The surface this antibody Fv covers is a patch of loop, helix and strand on a pyridoxamine 5'-phosphate oxidase N-terminal domain-containing protein from Actinomycetes. Small glycine and alanine residues sit among arginines, glutamates and a few hydrophobic side chains.

Target: MKDWNDAARLFSTTAVAHLATLQPDGAPQVVPLWIDRHGDDALVLFSGAGSRKDRNITRDARVALSITAPDDPYVMAAVRGTVVERVEGEAGMALIDGLSQKYAGKPYGVREGLVAFIIRPTSWWSHDYGDAG

Starting Fv: VH: EVQLQESGPSLVKPSQTLSLTCSVTGDSITSDFDSWIRKFPGNKLEYMGYISYDGDTLYHPSLKSRISITRDTSKNQYYLQLNSVTTEDTATYYCARYLLEYWGQGTSVTVSS VL: DIVLTQSPATLSVTPGDSVSLSCRASQSVDDDLHWYQQKSHESPRLLIKYADELESGIPSRFSGSGSGTDFTLSINSVETEDFGMYFCQQSYFGPLTFGGGTKLEIK

The two are predicted to dock like this:
Amino acid sequence: MKDWNDAARLFSTTAVAHLATLQPDGAPQVVPLWIDRHGDDALVLFSGAGSRKDRNITRDARVALSITAPDDPYVMAAVRGTVVERVEGEAGMALIDGLSQKYAGKPYGVREGLVAFIIRPTSWWSHDYGDAG
Amino acid sequence: EVQLQESGPSLVKPSQTLSLTCSVTGDSITSDFDSWIRKFPGNKLEYMGYISYDGDTLYHPSLKSRISITRDTSKNQYYLQLNSVTTEDTATYYCARYLLEYWGQGTSVTVSS
Amino acid sequence: DIVLTQSPATLSVTPGDSVSLSCRASQSVDDDLHWYQQKSHESPRLLIKYADELESGIPSRFSGSGSGTDFTLSINSVETEDFGMYFCQQSYFGPLTFGGGTKLEIK
Repeated sequence: MKDWNDAARLFSTTAVAHLATLQPDGAPQVVPLWIDRHGDDALVLFSGAGSRKDRNITRDARVALSITAPDDPYVMAAVRGTVVERVEGEAGMALIDGLSQKYAGKPYGVREGLVAFIIRPTSWWSHDYGDAG
Repeated sequence: EVQLQESGPSLVKPSQTLSLTCSVTGDSITSDFDSWIRKFPGNKLEYMGYISYDGDTLYHPSLKSRISITRDTSKNQYYLQLNSVTTEDTATYYCARYLLEYWGQGTSVTVSS
Repeated sequence: DIVLTQSPATLSVTPGDSVSLSCRASQSVDDDLHWYQQKSHESPRLLIKYADELESGIPSRFSGSGSGTDFTLSINSVETEDFGMYFCQQSYFGPLTFGGGTKLEIK
């Protein structure tokens, strides 16, 4: 079993992650987005309040994520998880500003109408295919 | 089937407060975002604001100082309050669910002395 | 604010023509872009959600495409019931905004 810290490492980088959510008919939707670790054992991301992501997650909290290293497509991680918290208001903006600081070096320009999500992982793996060739 | 119906005055004097009610049937008002939209003379639509699943509100910046959206979950109603109206607030007012699948029939409000 | 610019402002066509209506966003809205029709004396009606998803009960002659900043509503073989106003609307970030509209009218 892989250690969470091995899988979580890429989510601390400036790599763009890909989030899968479930549509009303059960079909997947996948979108690229900013992500970060949240505490020791969670992930955090955000969306516009009422966006497709928000509506999908609100209906069905099961999600999946993939990420590759920005300079090495053979270094990757994947996570299955559940959204356990939807955070609006000042607390949500503090999380979003943290993400914006990581990816863009500044607080996020949009100051309202946003929501952050805390994801608890349920399974994960990471791979480095580069050595095998 | 989800249905929305606006109610309130059709004539309001300048400087007064416009108060409208949206009555919702067929679904709980907490299961989606609940919105107010208005259409000005000349066919321009303005999204005025919403109240979210959790009761958070978002308002159009030009209205932020004088708008309030509230709800009463026991009556399955939500409300628009727009203070200090002027003739420029004359419009048809709609309630709608956030993705705007369901709209009320609209209520025409004139602001006039 | 995200500004949505619709073009053309007015489109005059004969029934049976095929048409495309443009909506351009001032910044990316991913696929959180929706299209509405409003006929005289009626409430707006959702046609397309999330750029390309046809709403239930809407005729298949309507379709949507695009993502990010450039979006198109297409009507294949316009029918007399299709004349009216068309609006795009984004739900990506608050404040949510509508485009200025396109009037589809009989030539």

The structures are all computed, and every binding verdict is a prediction from a modeled interface, with nothing measured. Binder residues carry HC (heavy chain) or LC (light chain), and bare residues belong to the target. Numbering is sequential along each chain. Each mutant is built on and compared with the current lead.

LC L96Y replaces a CDR-L3 leucine that has no steady target contact. With it in place, the binder is predicted to outperform the starting design. The tyrosine hydrogen-bonds to the A49 backbone, and its longer reach probably outweighs the loss of a salt bridge between HC E101 and R55. The substitution stays.

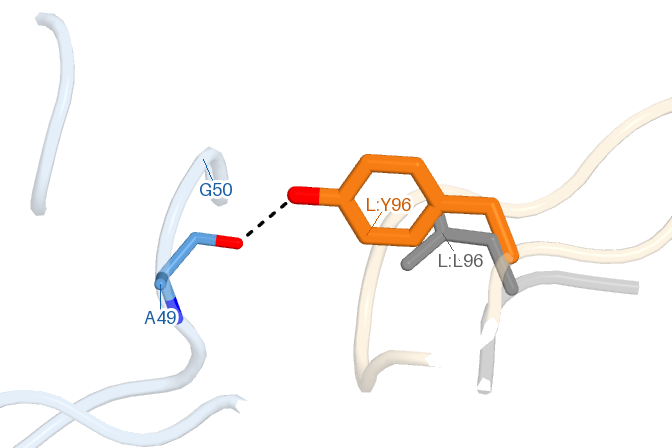
LC L96Y beside A49 and G50, with the old side chain gray, the new one orange and target residues blue. Dashes in these pictures mark polar contacts in a single prediction; the discussion ignores those that don't recur across predictions.

LC D31E lengthens a CDR-L1 aspartate that forms a salt bridge with R52. This sequence is expected to bind more loosely than the current lead. The glutamate keeps the bridge and adds a hydrogen bond to Q29, so the contacts don't explain the drop.

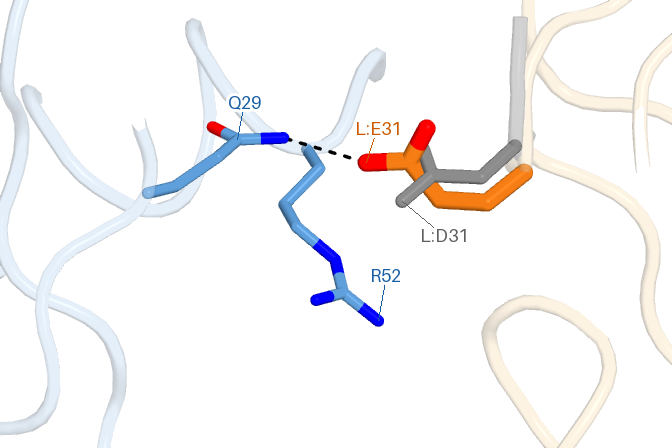
LC D31E with Q29 and R52.

HC L58M changes a CDR-H2 leucine resting against E112. If the binder takes this substitution, the complex is predicted to form less readily. Methionine only grazes E112 and G113, suggesting that leucine's branched shape fits better.

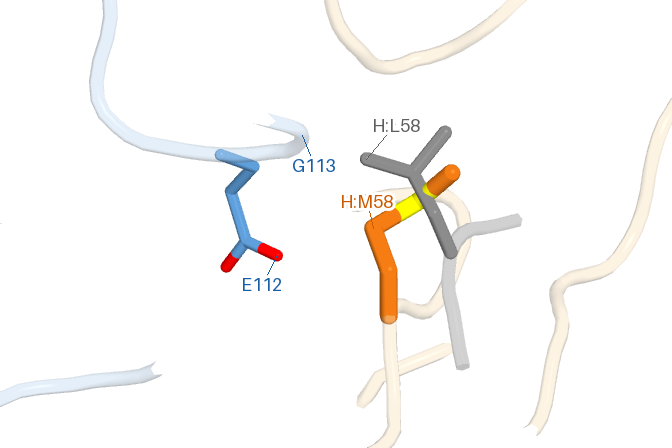
HC L58M with E112 and G113.

HC Y98G removes a CDR-H3 ring that, in the current lead, just brushes R55. The short version: better predicted binding, so the glycine is kept. Its contact with R55 is equally faint. Less bulk or more flexibility may help the loop settle, though the contacts show no clear cause.

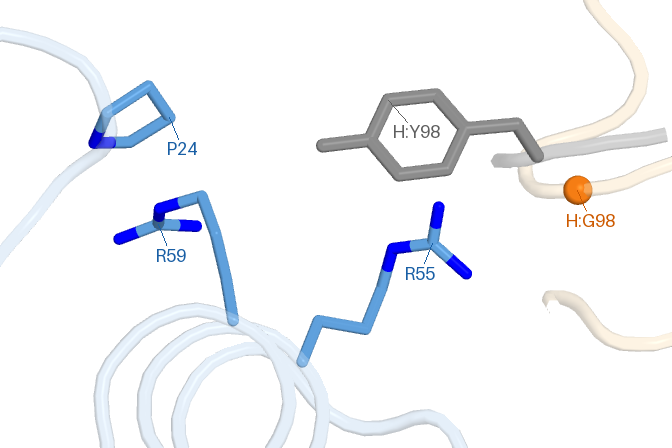
HC Y98G near P24, R55 and R59.

LC E53N/F93D alters both a salt bridge partner of R52 and a ring lying against G48 and L114. With the pair in place, the binder is predicted to underperform the current lead badly. The model cannot place it with confidence, and either the lost charge or the lost ring could be responsible.

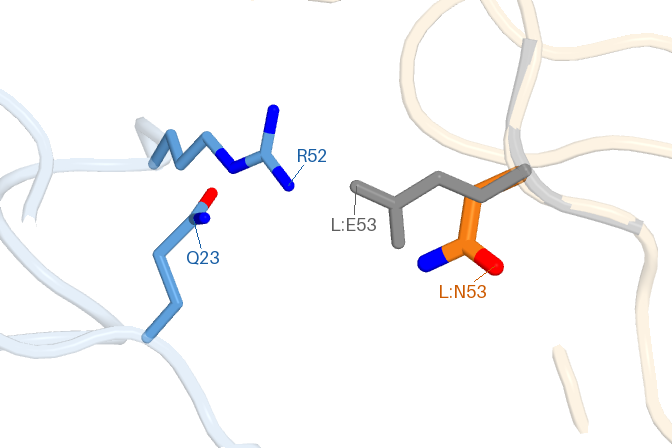
LC E53N near Q23 and R52, with the mutant superimposed on the earlier pose.

HC Y50F/Y53N changes two CDR-H2 tyrosines, the first skimming A49 and G113, the second packed against T58 and R86. This sequence is expected to bind more loosely. HC F50 settles against A49, but HC N53 hardly reaches T58. Also gone are the contacts of HC F33 with A49, HC S52 with E88 and HC L58 with E112. The loop may sit less snugly, but neither substitution can be singled out.

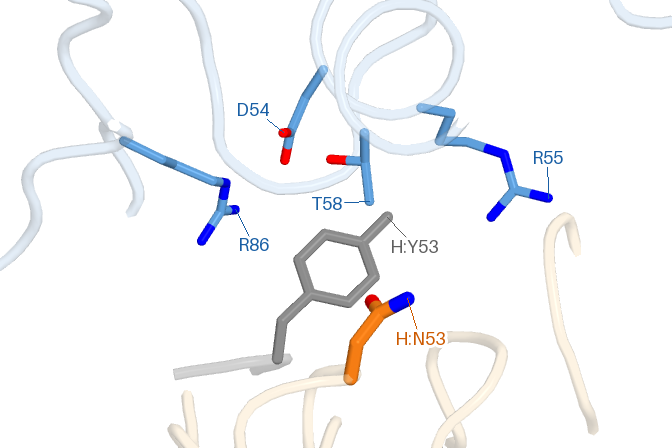
HC Y53N with D54, R55, T58 and R86.

LC F93D, now alone, replaces the ring on G48 and L114. With this substitution, the complex is predicted to form far less readily, and again no reliable pose emerges. It is therefore damaging even without LC E53N, probably because a small carboxylate neither fills this nonpolar spot nor tolerates burial there.

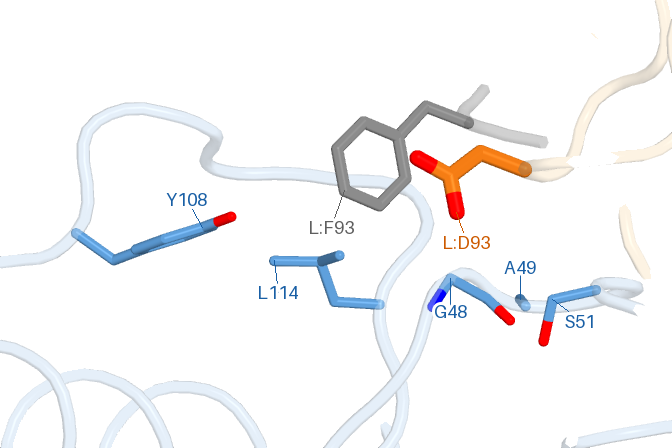
LC F93D among G48, A49, S51, Y108 and L114.

HC F33P/LC D31E changes the CDR-H1 ring covering A49 and G50, along with the aspartate paired with R52. In short: much worse predicted binding. The pose is too uncertain to read contacts from. LC D31E cost less alone, so the proline plausibly adds harm by removing the ring and constraining the backbone.

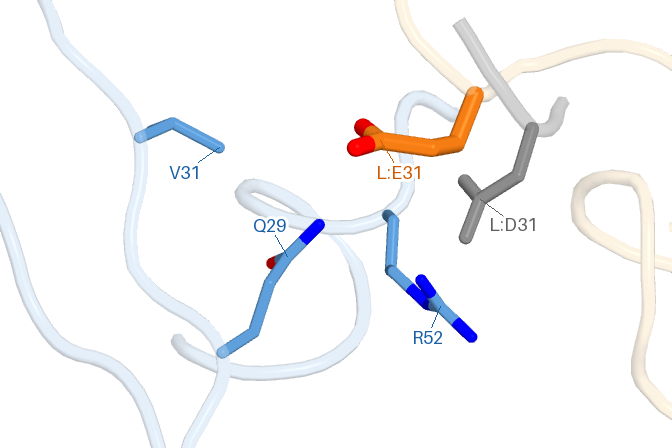
LC D31E with Q29, V31 and R52.

HC D54S/D56S neutralizes two CDR-H2 aspartates close to the like-charged E88. HC D54 also forms a salt bridge with R86, while HC D56 presses against E88. With both serines in place, the binder is predicted to outperform the current lead, and it takes over. Each serine hydrogen-bonds to E88, though HC S52 stops doing so. HC G98 gains a backbone hydrogen bond to R55, and LC F93 now contacts Y108. Trading repulsion for hydrogen bonds seems to be worth more than the R86 bridge.

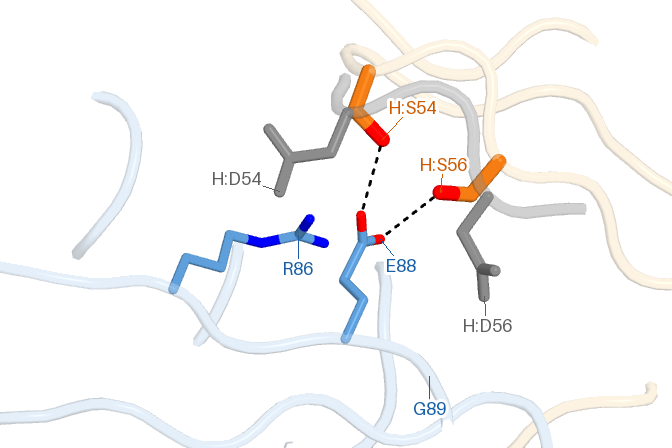
HC D54S/D56S with R86, E88 and G89.

LC G94S adds a side chain where CDR-L3 lightly touches E112 and G113. This sequence is expected to bind much more loosely. The serine only skims G113, and the bond from HC G98 to R55 disappears. That hardly accounts for so large a drop, so perhaps the loop needs a backbone shape that glycine adopts most easily.

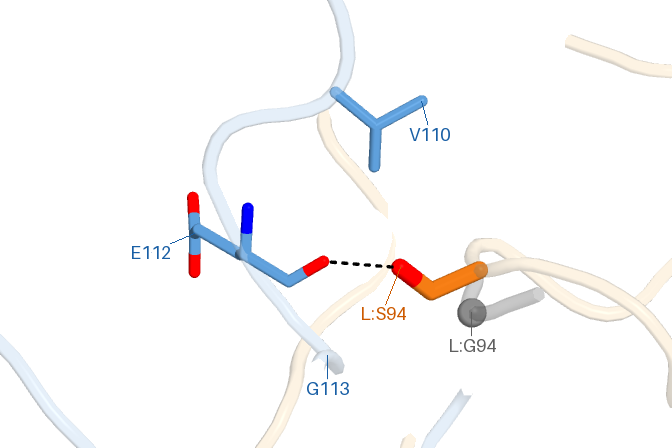
LC G94S near V110, E112 and G113.

HC F33Y/S54N adds a hydroxyl to the ring on A49 and G50 and replaces a serine bonded to E88. If the binder takes both, the complex is predicted to form more readily, making this the current lead. HC Y33 lies against G50 and R55 and hydrogen-bonds to the G50 backbone, while HC N54 keeps the bond to E88. HC Y53 loses T58, and HC G98 loses its bond to R55. The new backbone bond is a plausible source of the gain, but neither substitution is tested alone.

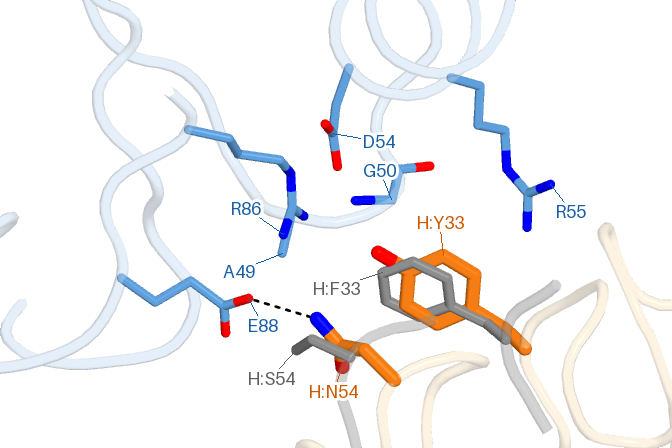
HC F33Y/S54N with A49, G50, R55, R86 and E88.

HC D32E extends a CDR-H1 aspartate paired with R55. The short version: no real change in predicted binding, so the aspartate stays. Glutamate makes the same salt bridge, suggesting that either length delivers the charge here.

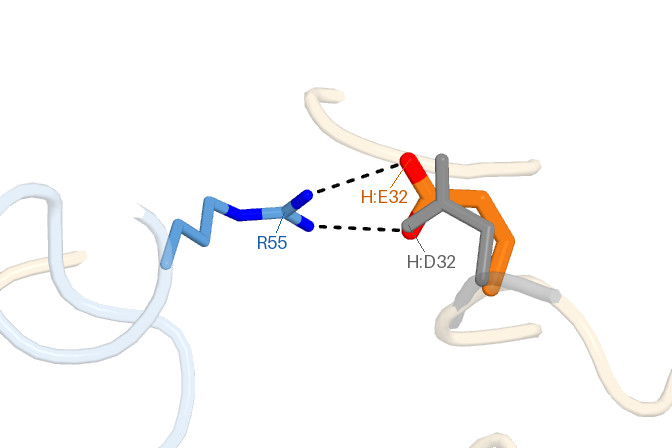
HC D32E with R55.

HC L58G/LC D31N removes the leucine on E112 and G113 and neutralizes the aspartate that now engages both Q29 and R52. With these in place, the binder is predicted to underperform the current lead by a wide margin. The glycine has no steady contact, and the asparagine scarcely meets R52. LC D30 loses its salt bridge with K53, and LC D32 loses S51 and the R52 backbone. HC Y33 picks up A49, D54 and R86, apparently too little to offset losses on both chains.

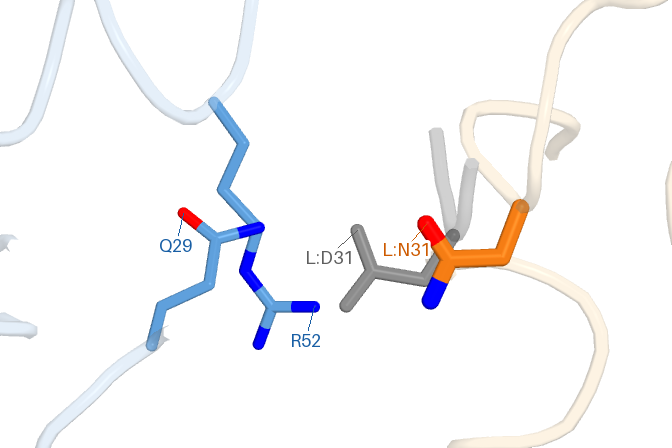
LC D31N with Q29 and R52.

HC Y33K/L58I replaces the tyrosine on G50 and R55 and moves the branch point of the side chain on E112 and G113. This sequence is expected to bind far more loosely. No dependable pose results. Lysine would put a positive charge near R55, although the isoleucine may share the blame.

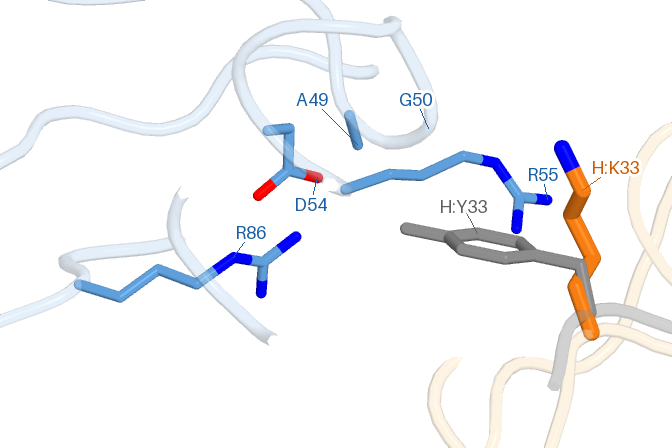
HC Y33K near A49, G50, R55 and R86, with the mutant superimposed on the earlier pose.

HC Y33I changes only the tyrosine that covers G50 and R55 and bonds to the G50 backbone. With this substitution, the complex is predicted to form much less readily. Isoleucine makes only glancing contact with G50. HC Y53 regains T58, but the links from HC N54 to E88, LC D30 to K53 and LC D31 to Q29 break. Hydrophobicity alone seems insufficient, as a flat ring can lie along a glycine in a way that a branched chain cannot.

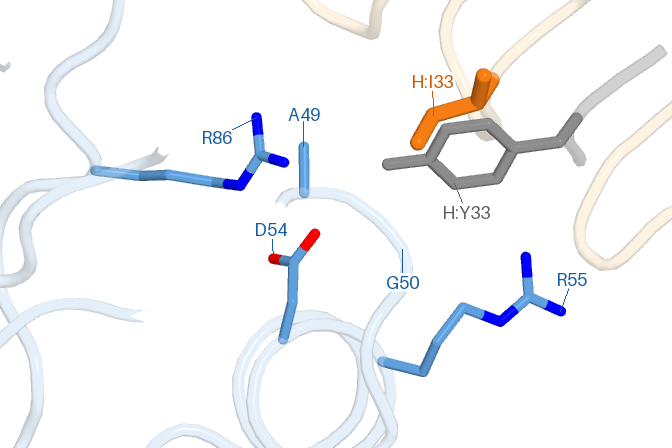
HC Y33I with A49, G50, R55 and R86.

HC L99F enlarges a CDR-H3 leucine at the fringe of R55. In short: much worse predicted binding. The new ring packs against A49, G50 and R55, but HC Y33 loses both its packing and its hydrogen bond at G50, shifting to A49 and E88. HC S52 also replaces HC N54 on E88. The two rings appear to compete for the same surface.

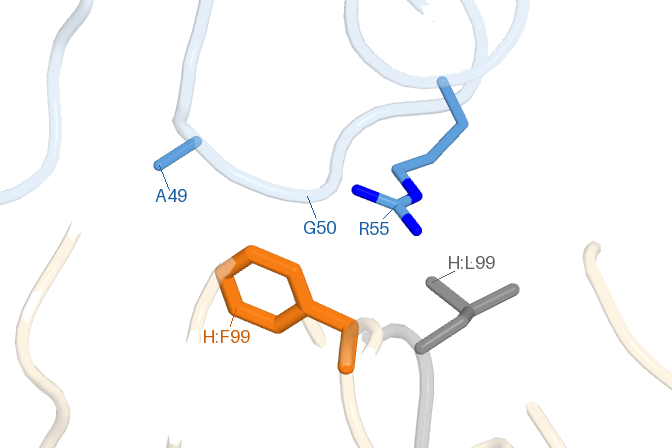
HC L99F with A49, G50 and R55, with the earlier binder superimposed on the new pose.

HC Y33R/LC Y96E puts charges in place of the tyrosines bonded to the G50 and A49 backbones. With both in place, the binder is predicted to underperform the current lead severely. HC R33 reaches the A49 backbone, but LC E96 finds no steady partner. HC N54 lets go of E88, LC D31 loses Q29, and LC D32 stops packing against R52. Flexible, charged side chains probably cover this small-residue loop poorly, though their separate effects are unknown.

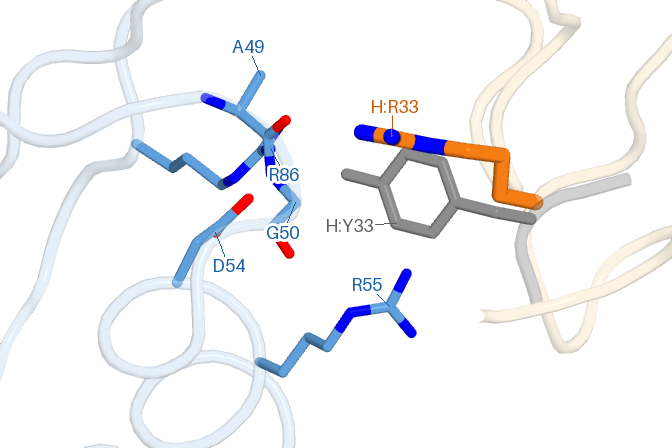
HC Y33R with A49, G50, R55 and R86.

The best design overall carries HC F33Y/D54N/D56S/Y98G and LC L96Y. It is predicted to bind far better than the start, with a confidently modeled interface.

Final Fv: VH: EVQLQESGPSLVKPSQTLSLTCSVTGDSITSDYDSWIRKFPGNKLEYMGYISYNGSTLYHPSLKSRISITRDTSKNQYYLQLNSVTTEDTATYYCARGLLEYWGQGTSVTVSS VL: DIVLTQSPATLSVTPGDSVSLSCRASQSVDDDLHWYQQKSHESPRLLIKYADELESGIPSRFSGSGSGTDFTLSINSVETEDFGMYFCQQSYFGPYTFGGGTKLEIK

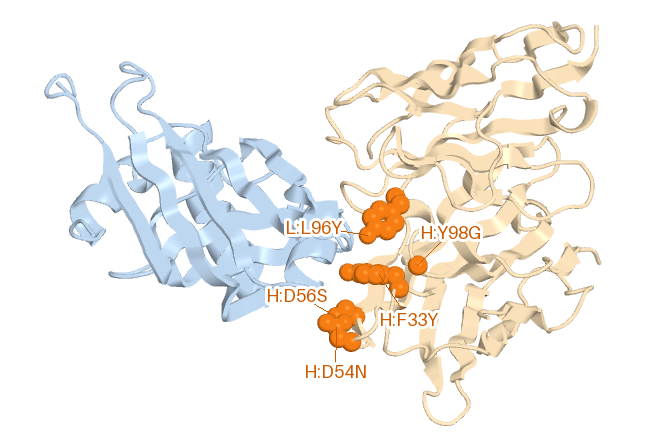
The final complex, with the target pale blue, the binder pale orange and side chains that differ from the start as orange spheres.

For this target, the predictions favor tyrosines at HC 33 and LC 96 to bond with the exposed backbone of G50 and A49, and phenylalanine at LC 93 against G48, Y108, V110 and L114. Around R52 and K53, the best design keeps the acidic LC D30, D31 and E53, supported by LC D32 and Y50, with aspartate preferred to glutamate at LC 31. Either acid at HC 32 suits R55. Near E88, neutral hydrogen bond donors are favored at HC 54 and 56, while E112 takes leucine packing from HC 58 and a salt bridge from HC K64.

The predictions also favor glycine at HC 98 and LC 94. They argue against acids beside E88, an aspartate at LC 93, a nonaromatic residue at HC 33, and extra bulk at HC 99 that crowds HC Y33 off G50.